Design review of a nanobody against Cannabis sativa fatty acyl-CoA reductase

The starting design is a 125-residue nanobody that lays its CDR3 loop across helices and strands of a fatty acyl-CoA reductase from Cannabis sativa.

Target sequence, possibly one domain of the protein: MELGDLVEYLENKTILITGGAGFVAKMFVEKILRTQPNVKKLYVLLRPSQCNSPPQRFQTQVMEKELFRLLRAKWGKEFDSFIWERVEAVGGDISDENLGIKDAILRDHMFKHIDFIVNCAATTDFFERYNYNKLLLYYLRIIIYIYIY

Starting nanobody: QVQLQESGGGLVQAGGSLRLSCAASGRTSSLYAMGWFRQAPGKEREFVATIVLSGGNTYYTDSVKGRFTISRDNAKNTVYLQMNSLKPDDTAVYYCAALPYSGSSLDYPDRYLYWGQGTQVTVSS

A model of the two together, with the target as the first chain:
Amino acid sequence: MELGDLVEYLENKTILITGGAGFVAKMFVEKILRTQPNVKKLYVLLRPSQCNSPPQRFQTQVMEKELFRLLRAKWGKEFDSFIWERVEAVGGDISDENLGIKDAILRDHMFKHIDFIVNCAATTDFFERYNYNKLLLYYLRIIIYIYIY
Amino acid sequence: QVQLQESGGGLVQAGGSLRLSCAASGRTSSLYAMGWFRQAPGKEREFVATIVLSGGNTYYTDSVKGRFTISRDNAKNTVYLQMNSLKPDDTAVYYCAALPYSGSSLDYPDRYLYWGQGTQVTVSS
């Protein structure tokens, strides 16, 4: 499978991205949105805060950052709607049971429809609890990382 | 950027009525839904009602169904909460909130991006 084929592979896919507003997670979100605008949905897992909702954190810590300048230039006044049509910021914590997602209806819907999980968090506990194919997740991380760089 | 401004709160006797207004300004064309949450002292913020702006669908928490009505004025980007048959348990700070994307649970405050400063509603016996 050539790299170009992998990039097109994300069309109409639903992806869960852990690591919230971390540098690697921001790079994944930006790259996917810029090169794969036909992705169906990006769920971004962000730790809850009493001061800011997950979408408020995503707006200030991700959308407003310099990394997104190319997307802002491309979409202009449509930038916010382009992002919010494709991104849902979800409150949770990768170290908690069920990813710390309190909304059971949302959680069940997400897990039923997610095609890929991109783990950008520093912890390995997620892999141990959810029994994911370790080689596949590692492989996808390497491929996406190489494509971004 | 969207700013929300509530008005219409106050003191009312039990059984009375109040109408809350929430005016939205800024880039309001990107909004999907607007609604109301409330917070009593020492309690968590709870869902009251939400309206989907494109279709007009409304959603209510069970304790206000039949007593509260959410509506909107399309021309003025304003959402109203008509509160009838008020009870002391309705006493709280009422917050307007707005959500820019579809597919979310509308009764969870964690989904809402924009929030007003709140307006106090006090229902006396």
């Amino acid at each position: 499978m050539e790299l170009g084929d992998l990039v097109e592979y994300l069309e109409n896919k639903t992806i869960l991205i852990t690591g919230g507003a971390g540098f690697v997670a921001k790079m994944f979100v930006e790259k996917i949105l810029r090169t794969q605008p036909n992705v169906k949905k990006l769920y971004v897992l962000l730790r809850p805060s009493q001061c800011n909702s997950p979408p408020q954190r995503f707006q200030t810590q991700v959308m407003e950052k310099e990394l997104f300048r190319l997307l802002r230039a491309k979409w202009g006044k449509e930038f916010d709607s382009f992002i919010w049509e494709r991104v849902e910021a979800v409150g949770g914590d990768i170290s908690d049971e069920n990813l710390g997602i309190k909304d059971a209806i949302l959680r069940d819907h997400m897990f039923k429809h997610i095609d890929f999980i991109v783990n950008c968090a520093a912890t390995t506990d997620f892999f141990e609890r959810y029994n994911y194919n370790k080689l596949l997740l590692y492989y996808l991380r390497i491929i996406i990382y190489i494509y971004i760089y | 950027q969207v700013q929300l401004q509530e008005s219409g709160g106050g003191l009312v006797q039990a059984g009375g009525s109040l109408r809350l207004s929430c005016a939205a300004s800024g880039r309001t064309s990107s909004l999907y839904a607007m609604g109301w949450f409330r917070q009593a002292p020492g309690k968590e913020r709870e869902f009251v009602a939400t309206i989907v702006l494109s279709g007009g669908n409304t959603y209510y928490t069970d304790s206000v169904k039949g007593r509260f009505t959410i509506s909107r004025d399309n021309a003025k980007n304003t959402v109203y909460l008509q509160m009838n048959s008020l009870k002391p348990d309705d006493t709280a700070v009422y917050y307007c909130a707005a959500l820019p994307y579809s597919g979310s649970s509308l009764d969870y405050p964690d989904r809402y991006l924009y929030w007003g400063q709140g307006t106090q509603v006090t229902v006396s016996s």

Numbering is sequential along each chain, with no antibody scheme. Binder P100, Y101 and L113 gather around target W84, and the last two also touch target P55. Binder R111 forms a salt bridge with target E88, while binder S105 and Y108 meet target D103. From CDR1, R27 reaches target K77 and D80.

All structures and binding changes described here are predictions of a computational model, not experimental observations. Each design is made from and compared with the parent sequence, meaning the best design so far.

1. P100K + L113I is predicted to impair binding to the target. In the parent, both binder residues rest on target W84, and L113 also meets target P55, Q56 and Q59. Lysine puts a flexible, charged chain beside an aromatic ring, and isoleucine moves a branch closer to the backbone. The variant cannot be placed reliably, and the two effects cannot be separated here.

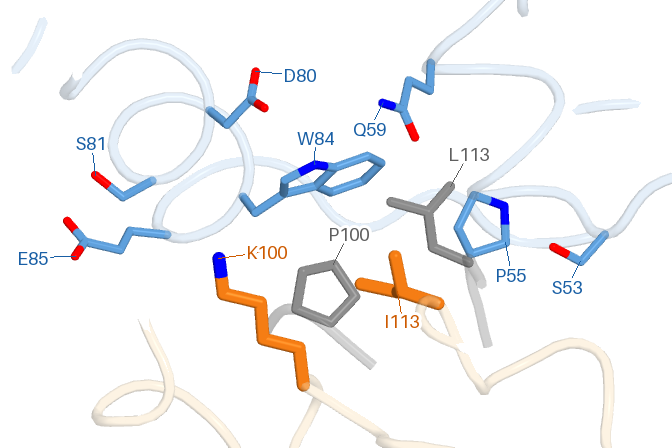
P100K + L113I near target P55, Q59 and W84, with old side chains in gray, new ones in orange and target residues in blue. In every panel, a dashed line is a polar contact in that particular model; a bond that most other predictions lack is treated as absent in the text.

2. Y108E is expected to weaken binding. The binder's tyrosine lies against target K102 and D103, and no dependable binding geometry emerges with glutamate. A negative charge next to target D103 may be repelled, even with a lysine nearby.

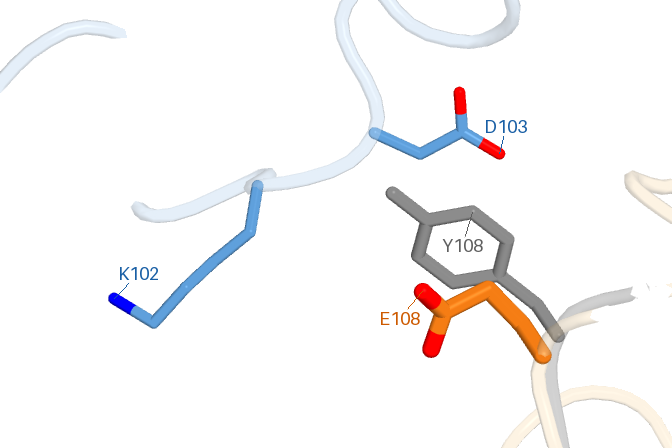
Y108E beside target K102 and D103.

3. Here the binder carries S105H + Y108L, and it underperforms the parent sequence in modelled binding. Both original residues contact target D103, the serine through a hydrogen bond. A bulkier histidine may not fit where that hydroxyl does, but the new arrangement is uncertain and either mutation could be responsible.

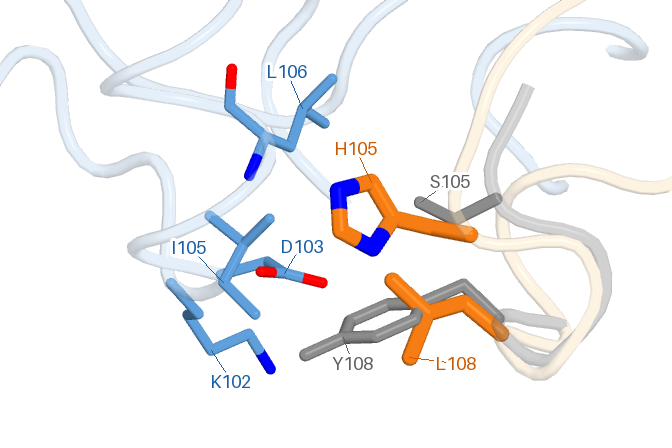
S105H + Y108L with target K102, D103, I105 and L106.

4. With S30Y in place, the binder is predicted to bind the target far better. This CDR1 serine has no stable contact, whereas tyrosine lies against target D80, S81 and W84. The larger ring probably bridges a gap to that helix and buries more surface. Binder Y108 loses its contact with target K102 along the way. This design becomes the parent sequence.

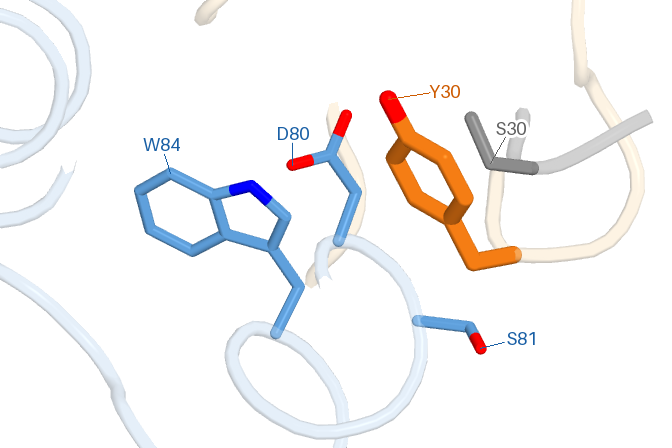
S30Y with target D80, S81 and W84.

5. Y30L + L113W sharply impairs predicted binding. Leucine removes the ring that meets target D80, S81 and W84, while tryptophan adds bulk between target P55 and W84. Lost packing and crowding are both plausible, though the model settles on no clear complex that would distinguish them.

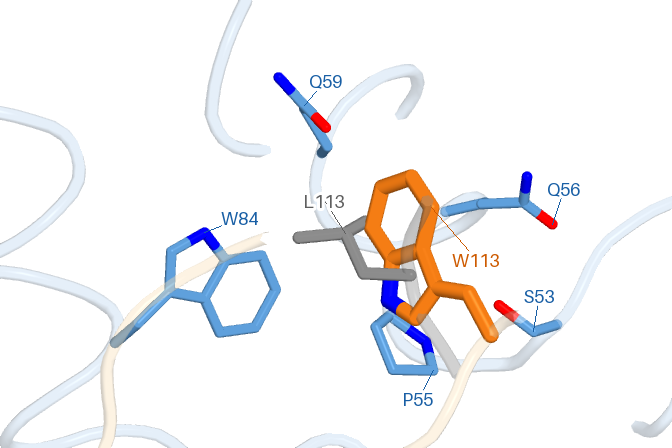
L113W, one of the two mutations, among target P55, Q56, Q59 and W84.

6. L113H is expected to weaken binding greatly. The binder's leucine nestles among target P55, Q56, Q59 and W84, with its backbone hydrogen bonded to Q56. The variant's contacts cannot be assigned with confidence. A flat, polar imidazole probably suits these proline and tryptophan surfaces less well than an aliphatic chain does.

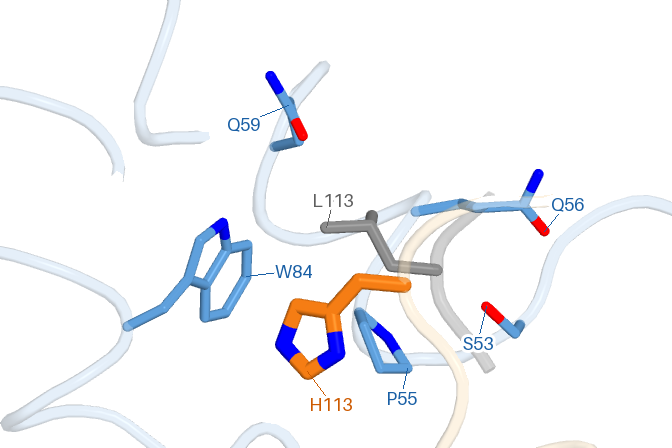
L113H among target P55, Q56, Q59 and W84.

7. This design carries Y101H + S104P and outperforms the parent sequence in modelled binding. At binder position 101, histidine keeps the packing against target W84 and E88 but leaves target P55. It also trades a hydrogen bond to the target backbone at A89 for bonds at W84 and V87. Binder S104 only grazes target I105, whereas proline sits against target I105 and H109 and may stiffen CDR3. Either mutation could supply the gain, and both are carried forward.

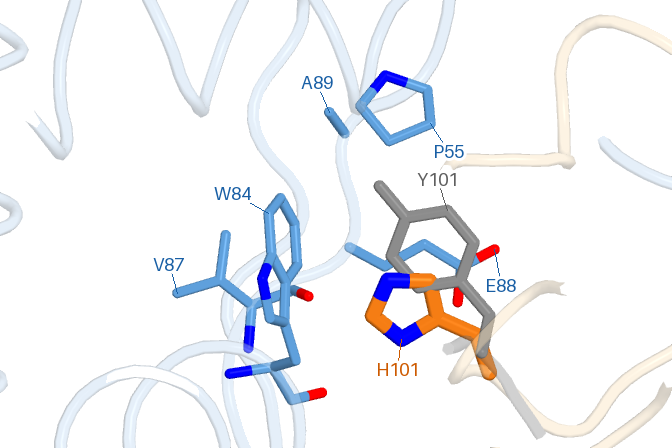
Y101H, one of the two mutations, with target P55, W84, V87, E88 and A89.

8. With Y30D + S102N in place, computed binding is far worse, and the binder has no well-defined placement. Aspartate removes the aromatic packing at binder position 30 and brings a negative charge near target D80, a likely penalty. Binder S102 only brushes target K41 and E88, but a cost from asparagine cannot be excluded.

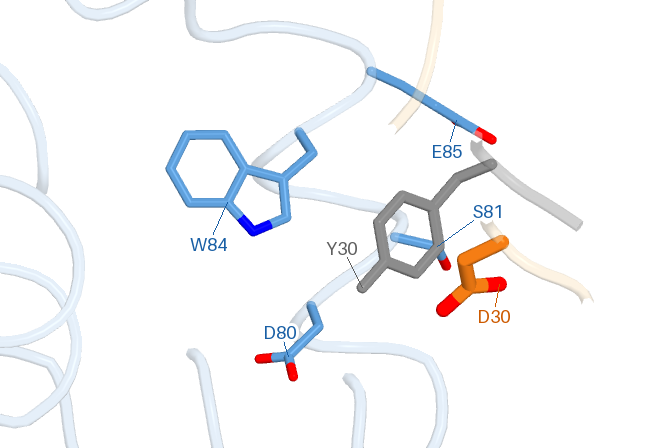
Y30D, one of the two mutations, near target D80, S81, W84 and E85.

9. S105I severely impairs predicted binding. The binder's serine hydrogen bonds to target D103 and the backbone of target L106. Isoleucine instead packs against target I105, L106 and H109, while binder P104 loses target I105 and binder R111 loses target L106. The new hydrophobic contact apparently cannot repay the lost hydrogen bonds and the disturbance to its neighbours.

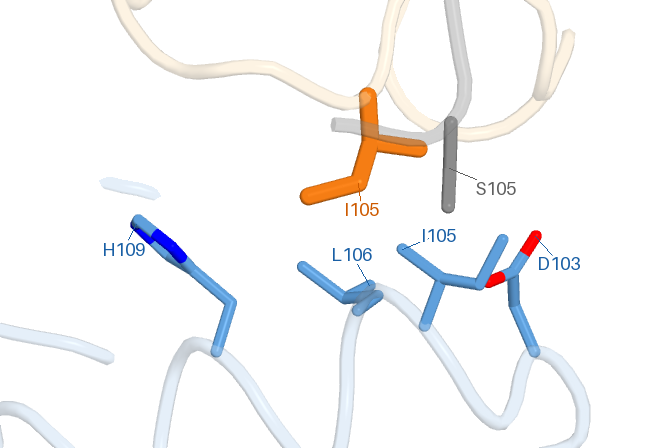
Binder S105I with target D103, I105, L106 and H109.

10. S102Y + Y114W is expected to weaken binding substantially. Binder position 102 stays marginal, skimming target K41 and H109 in place of K41 and E88. At binder position 114, a glancing contact with target Q59 and W84 becomes firmer packing against W84. These contacts do not explain the loss.

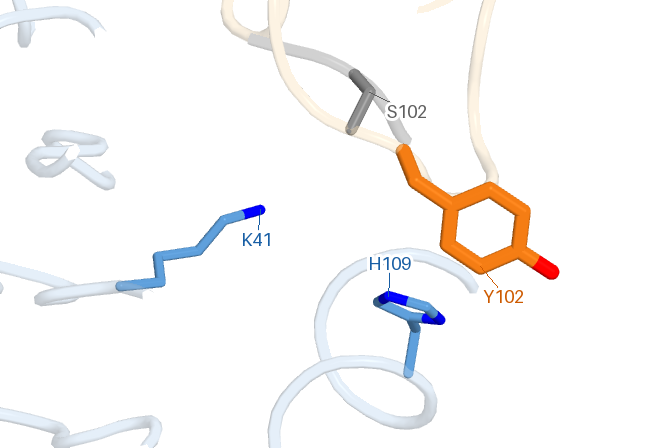
S102Y, one of the two mutations, near target K41 and H109.

11. Carrying P109T + Y114F, the binder falls behind the parent sequence in predicted binding. Binder P109 lightly touches target S53, and binder Y114 does the same at target Q59 and W84. Neither replacement holds a contact. Binder H101 gains packing against target V87, but binder Y30 loses target D80. Removing the proline's constraint or the tyrosine's hydroxyl may shift how the loops sit.

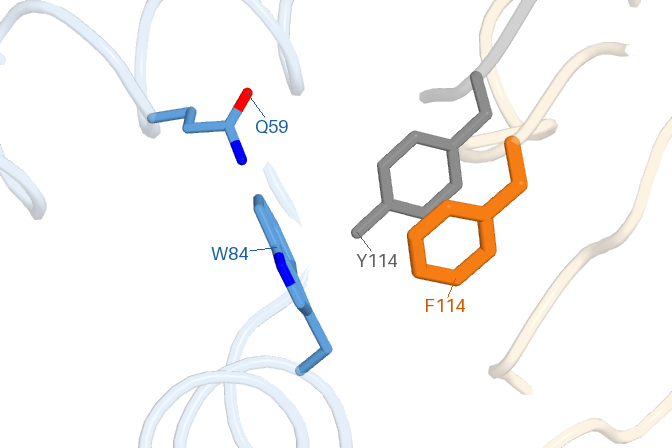
Y114F, one of the two mutations, near target Q59 and W84.

12. With Y108L + D110Y in place, the binder is modelled to bind less well. Leucine keeps the contact with target D103 but not L106. The new tyrosine retains the aspartate's contact with target P54 and, like binder P104, now reaches target L106. Binder D107 is no longer close to the like charge of target D103. Against these apparent gains, binder S105 loses its hydrogen bond to the target L106 backbone, although the cause of the decline remains unclear.

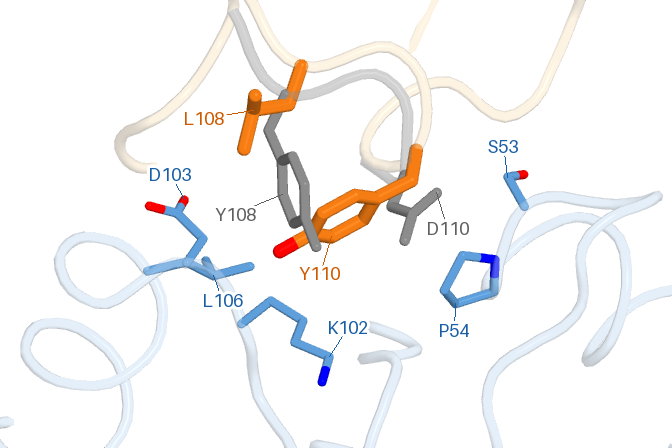
Y108L + D110Y with target P54, D103 and L106.

13. L113I makes little difference to predicted binding, and the parent sequence is kept. Isoleucine still meets target P55 and W84 but loses the packing and backbone hydrogen bond with target Q56. Binder Y30 exchanges target D80 and W84 for E85, binder H101 exchanges target W84 packing for K41, and binder Q1 reaches target D80. A similarly sized aliphatic residue seems tolerated, which points to P100K as the likelier liability in design 1, albeit on a different parent.

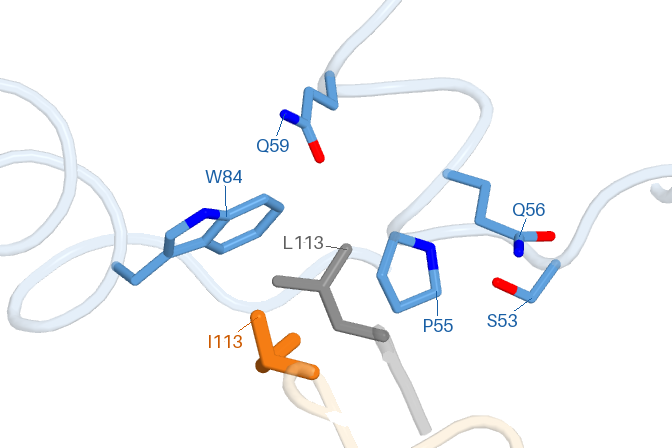
L113I among target P55, Q56, Q59 and W84.

14. H101M + Y112T is expected to weaken binding markedly, and no trustworthy complex results. Methionine cannot reproduce the histidine's hydrogen bonds to the target backbone at W84 and V87. Binder Y112 bonds to target S53 through its own backbone, which a β-branched threonine might reshape. Neither mutation is tested alone.

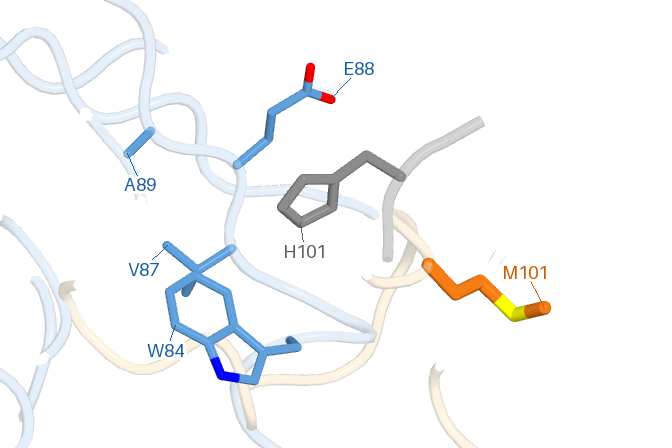
H101M, laid onto the earlier design's pose, with target W84, V87, E88 and A89.

15. Here the binder carries R111I and falls far short of the parent sequence in computed binding. Arginine forms a salt bridge with target E88 and lies along target L106, whereas isoleucine merely grazes target P55. Binder H101 also loses its hydrogen bonds to the target backbone, and binder R27 its salt bridge with target E78. New packing of binder R27 on target K77 and binder P104 on target L106 does not compensate. The arginine's reach and charge probably anchor CDR3.

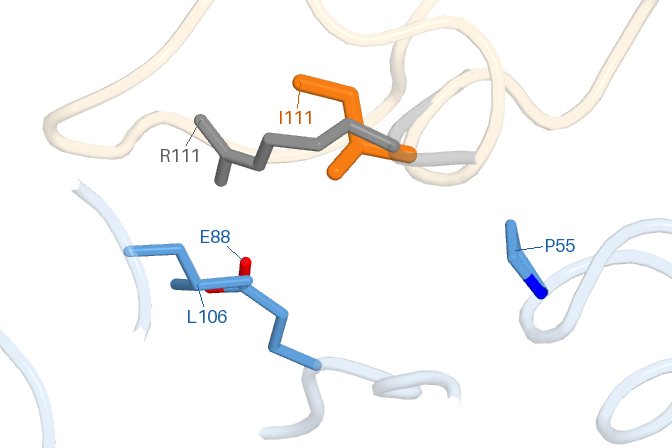
R111I with target P55, E88 and L106.

16. With L99S + Y108S in place, predicted binding is far better. Binder position 99 has no lasting target contact before or after, and position 108 gives up its packing against target D103 and L106. Binder H101 now meets target P55 and bonds to the target backbone at A89 instead of W84 and V87. Binder R27 gains packing against target K77, while binder S105 loses its bond to target L106. The smaller side chains may let CDR3 settle differently, but the contacts do not clearly account for the gain or assign it to either mutation. Both enter the parent sequence.

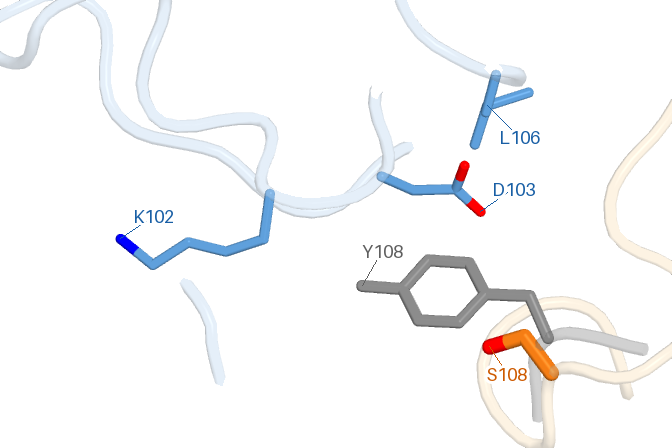
Y108S, one of the two mutations, near target K102, D103 and L106.

17. Y112F leaves modelled binding about where it is and is not carried forward. Both residues hydrogen bond to target S53 through the binder's backbone, which probably explains why the side-chain hydroxyl is dispensable.

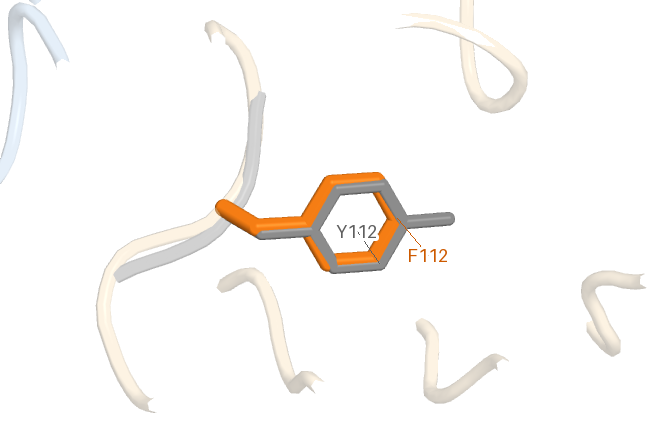
Y112F, with no target residue close enough to be drawn.

18. D110E + L113Q is expected to weaken binding by a wide margin. Glutamate lengthens the side chain resting on target P54, and glutamine puts a polar amide where leucine meets target P55, Q56, Q59 and W84. The variant's position on the target is unresolved. A penalty for polarity would agree with L113H, though D110E may contribute too.

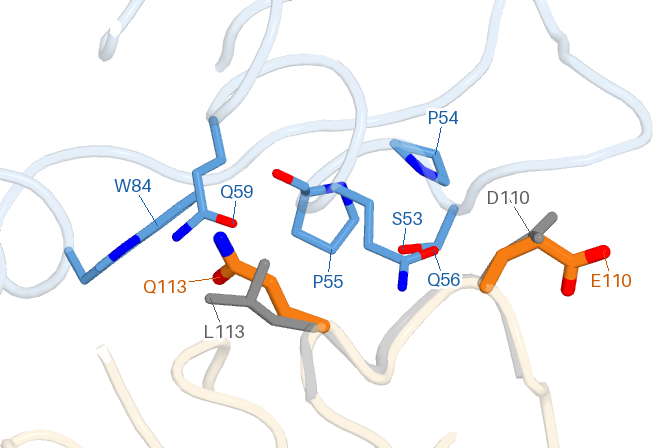
D110E + L113Q, laid onto the earlier design's pose, with target P54, P55, Q56, Q59 and W84.

The best overall is design 16, which carries S30Y + L99S + Y101H + S104P + Y108S. It is predicted to bind far better than the starting design, and its interface is modelled with confidence.

Final nanobody: QVQLQESGGGLVQAGGSLRLSCAASGRTSYLYAMGWFRQAPGKEREFVATIVLSGGNTYYTDSVKGRFTISRDNAKNTVYLQMNSLKPDDTAVYYCAASPHSGPSLDSPDRYLYWGQGTQVTVSS

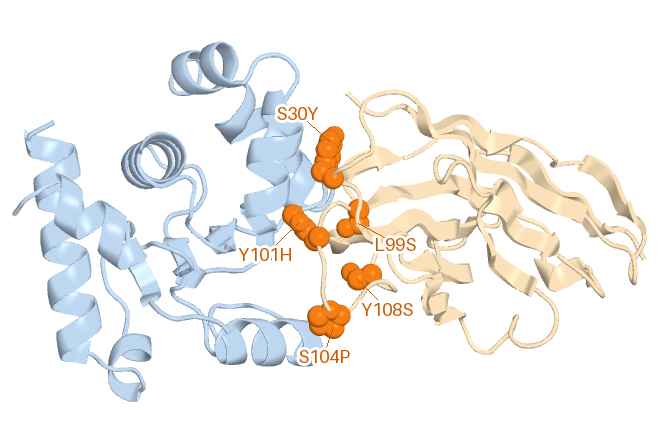
The whole final complex, with the target in pale blue, the binder in pale orange and side chains that differ from the start as orange spheres.

The predictions favor a binder that surrounds target W84 from both CDR1 and CDR3. Tyrosine at binder position 30 is the clearest single gain, covering target D80, S81 and W84. Binder P100 and a medium-sized aliphatic residue at 113 add nonpolar contact, and at 101 a ring able to hydrogen bond, histidine in the best design, reaches the target backbone.

Around that centre, they favor specific polar partners: binder R111 for target E88, and a small hydrogen-bonding serine at binder position 105 for target D103. The best design also sets binder P104 against target I105, L106 and H109, and pairs binder R27 with target E78 and binder S102 with target K41. Serines at binder positions 99 and 108 are supported only as a pair, as are H101 and P104. Either tyrosine or phenylalanine serves at binder position 112.

The predictions argue against polar side chains at binder position 113, an acid at 108 beside target D103, and hydrophobic replacements for binder S105 or R111. Extra aromatic bulk at binder positions 102, 110, 113 and 114 also fares poorly, though only paired mutations test it. Added packing alone is a poor guide to predicted binding on this surface, especially when it displaces a polar anchor.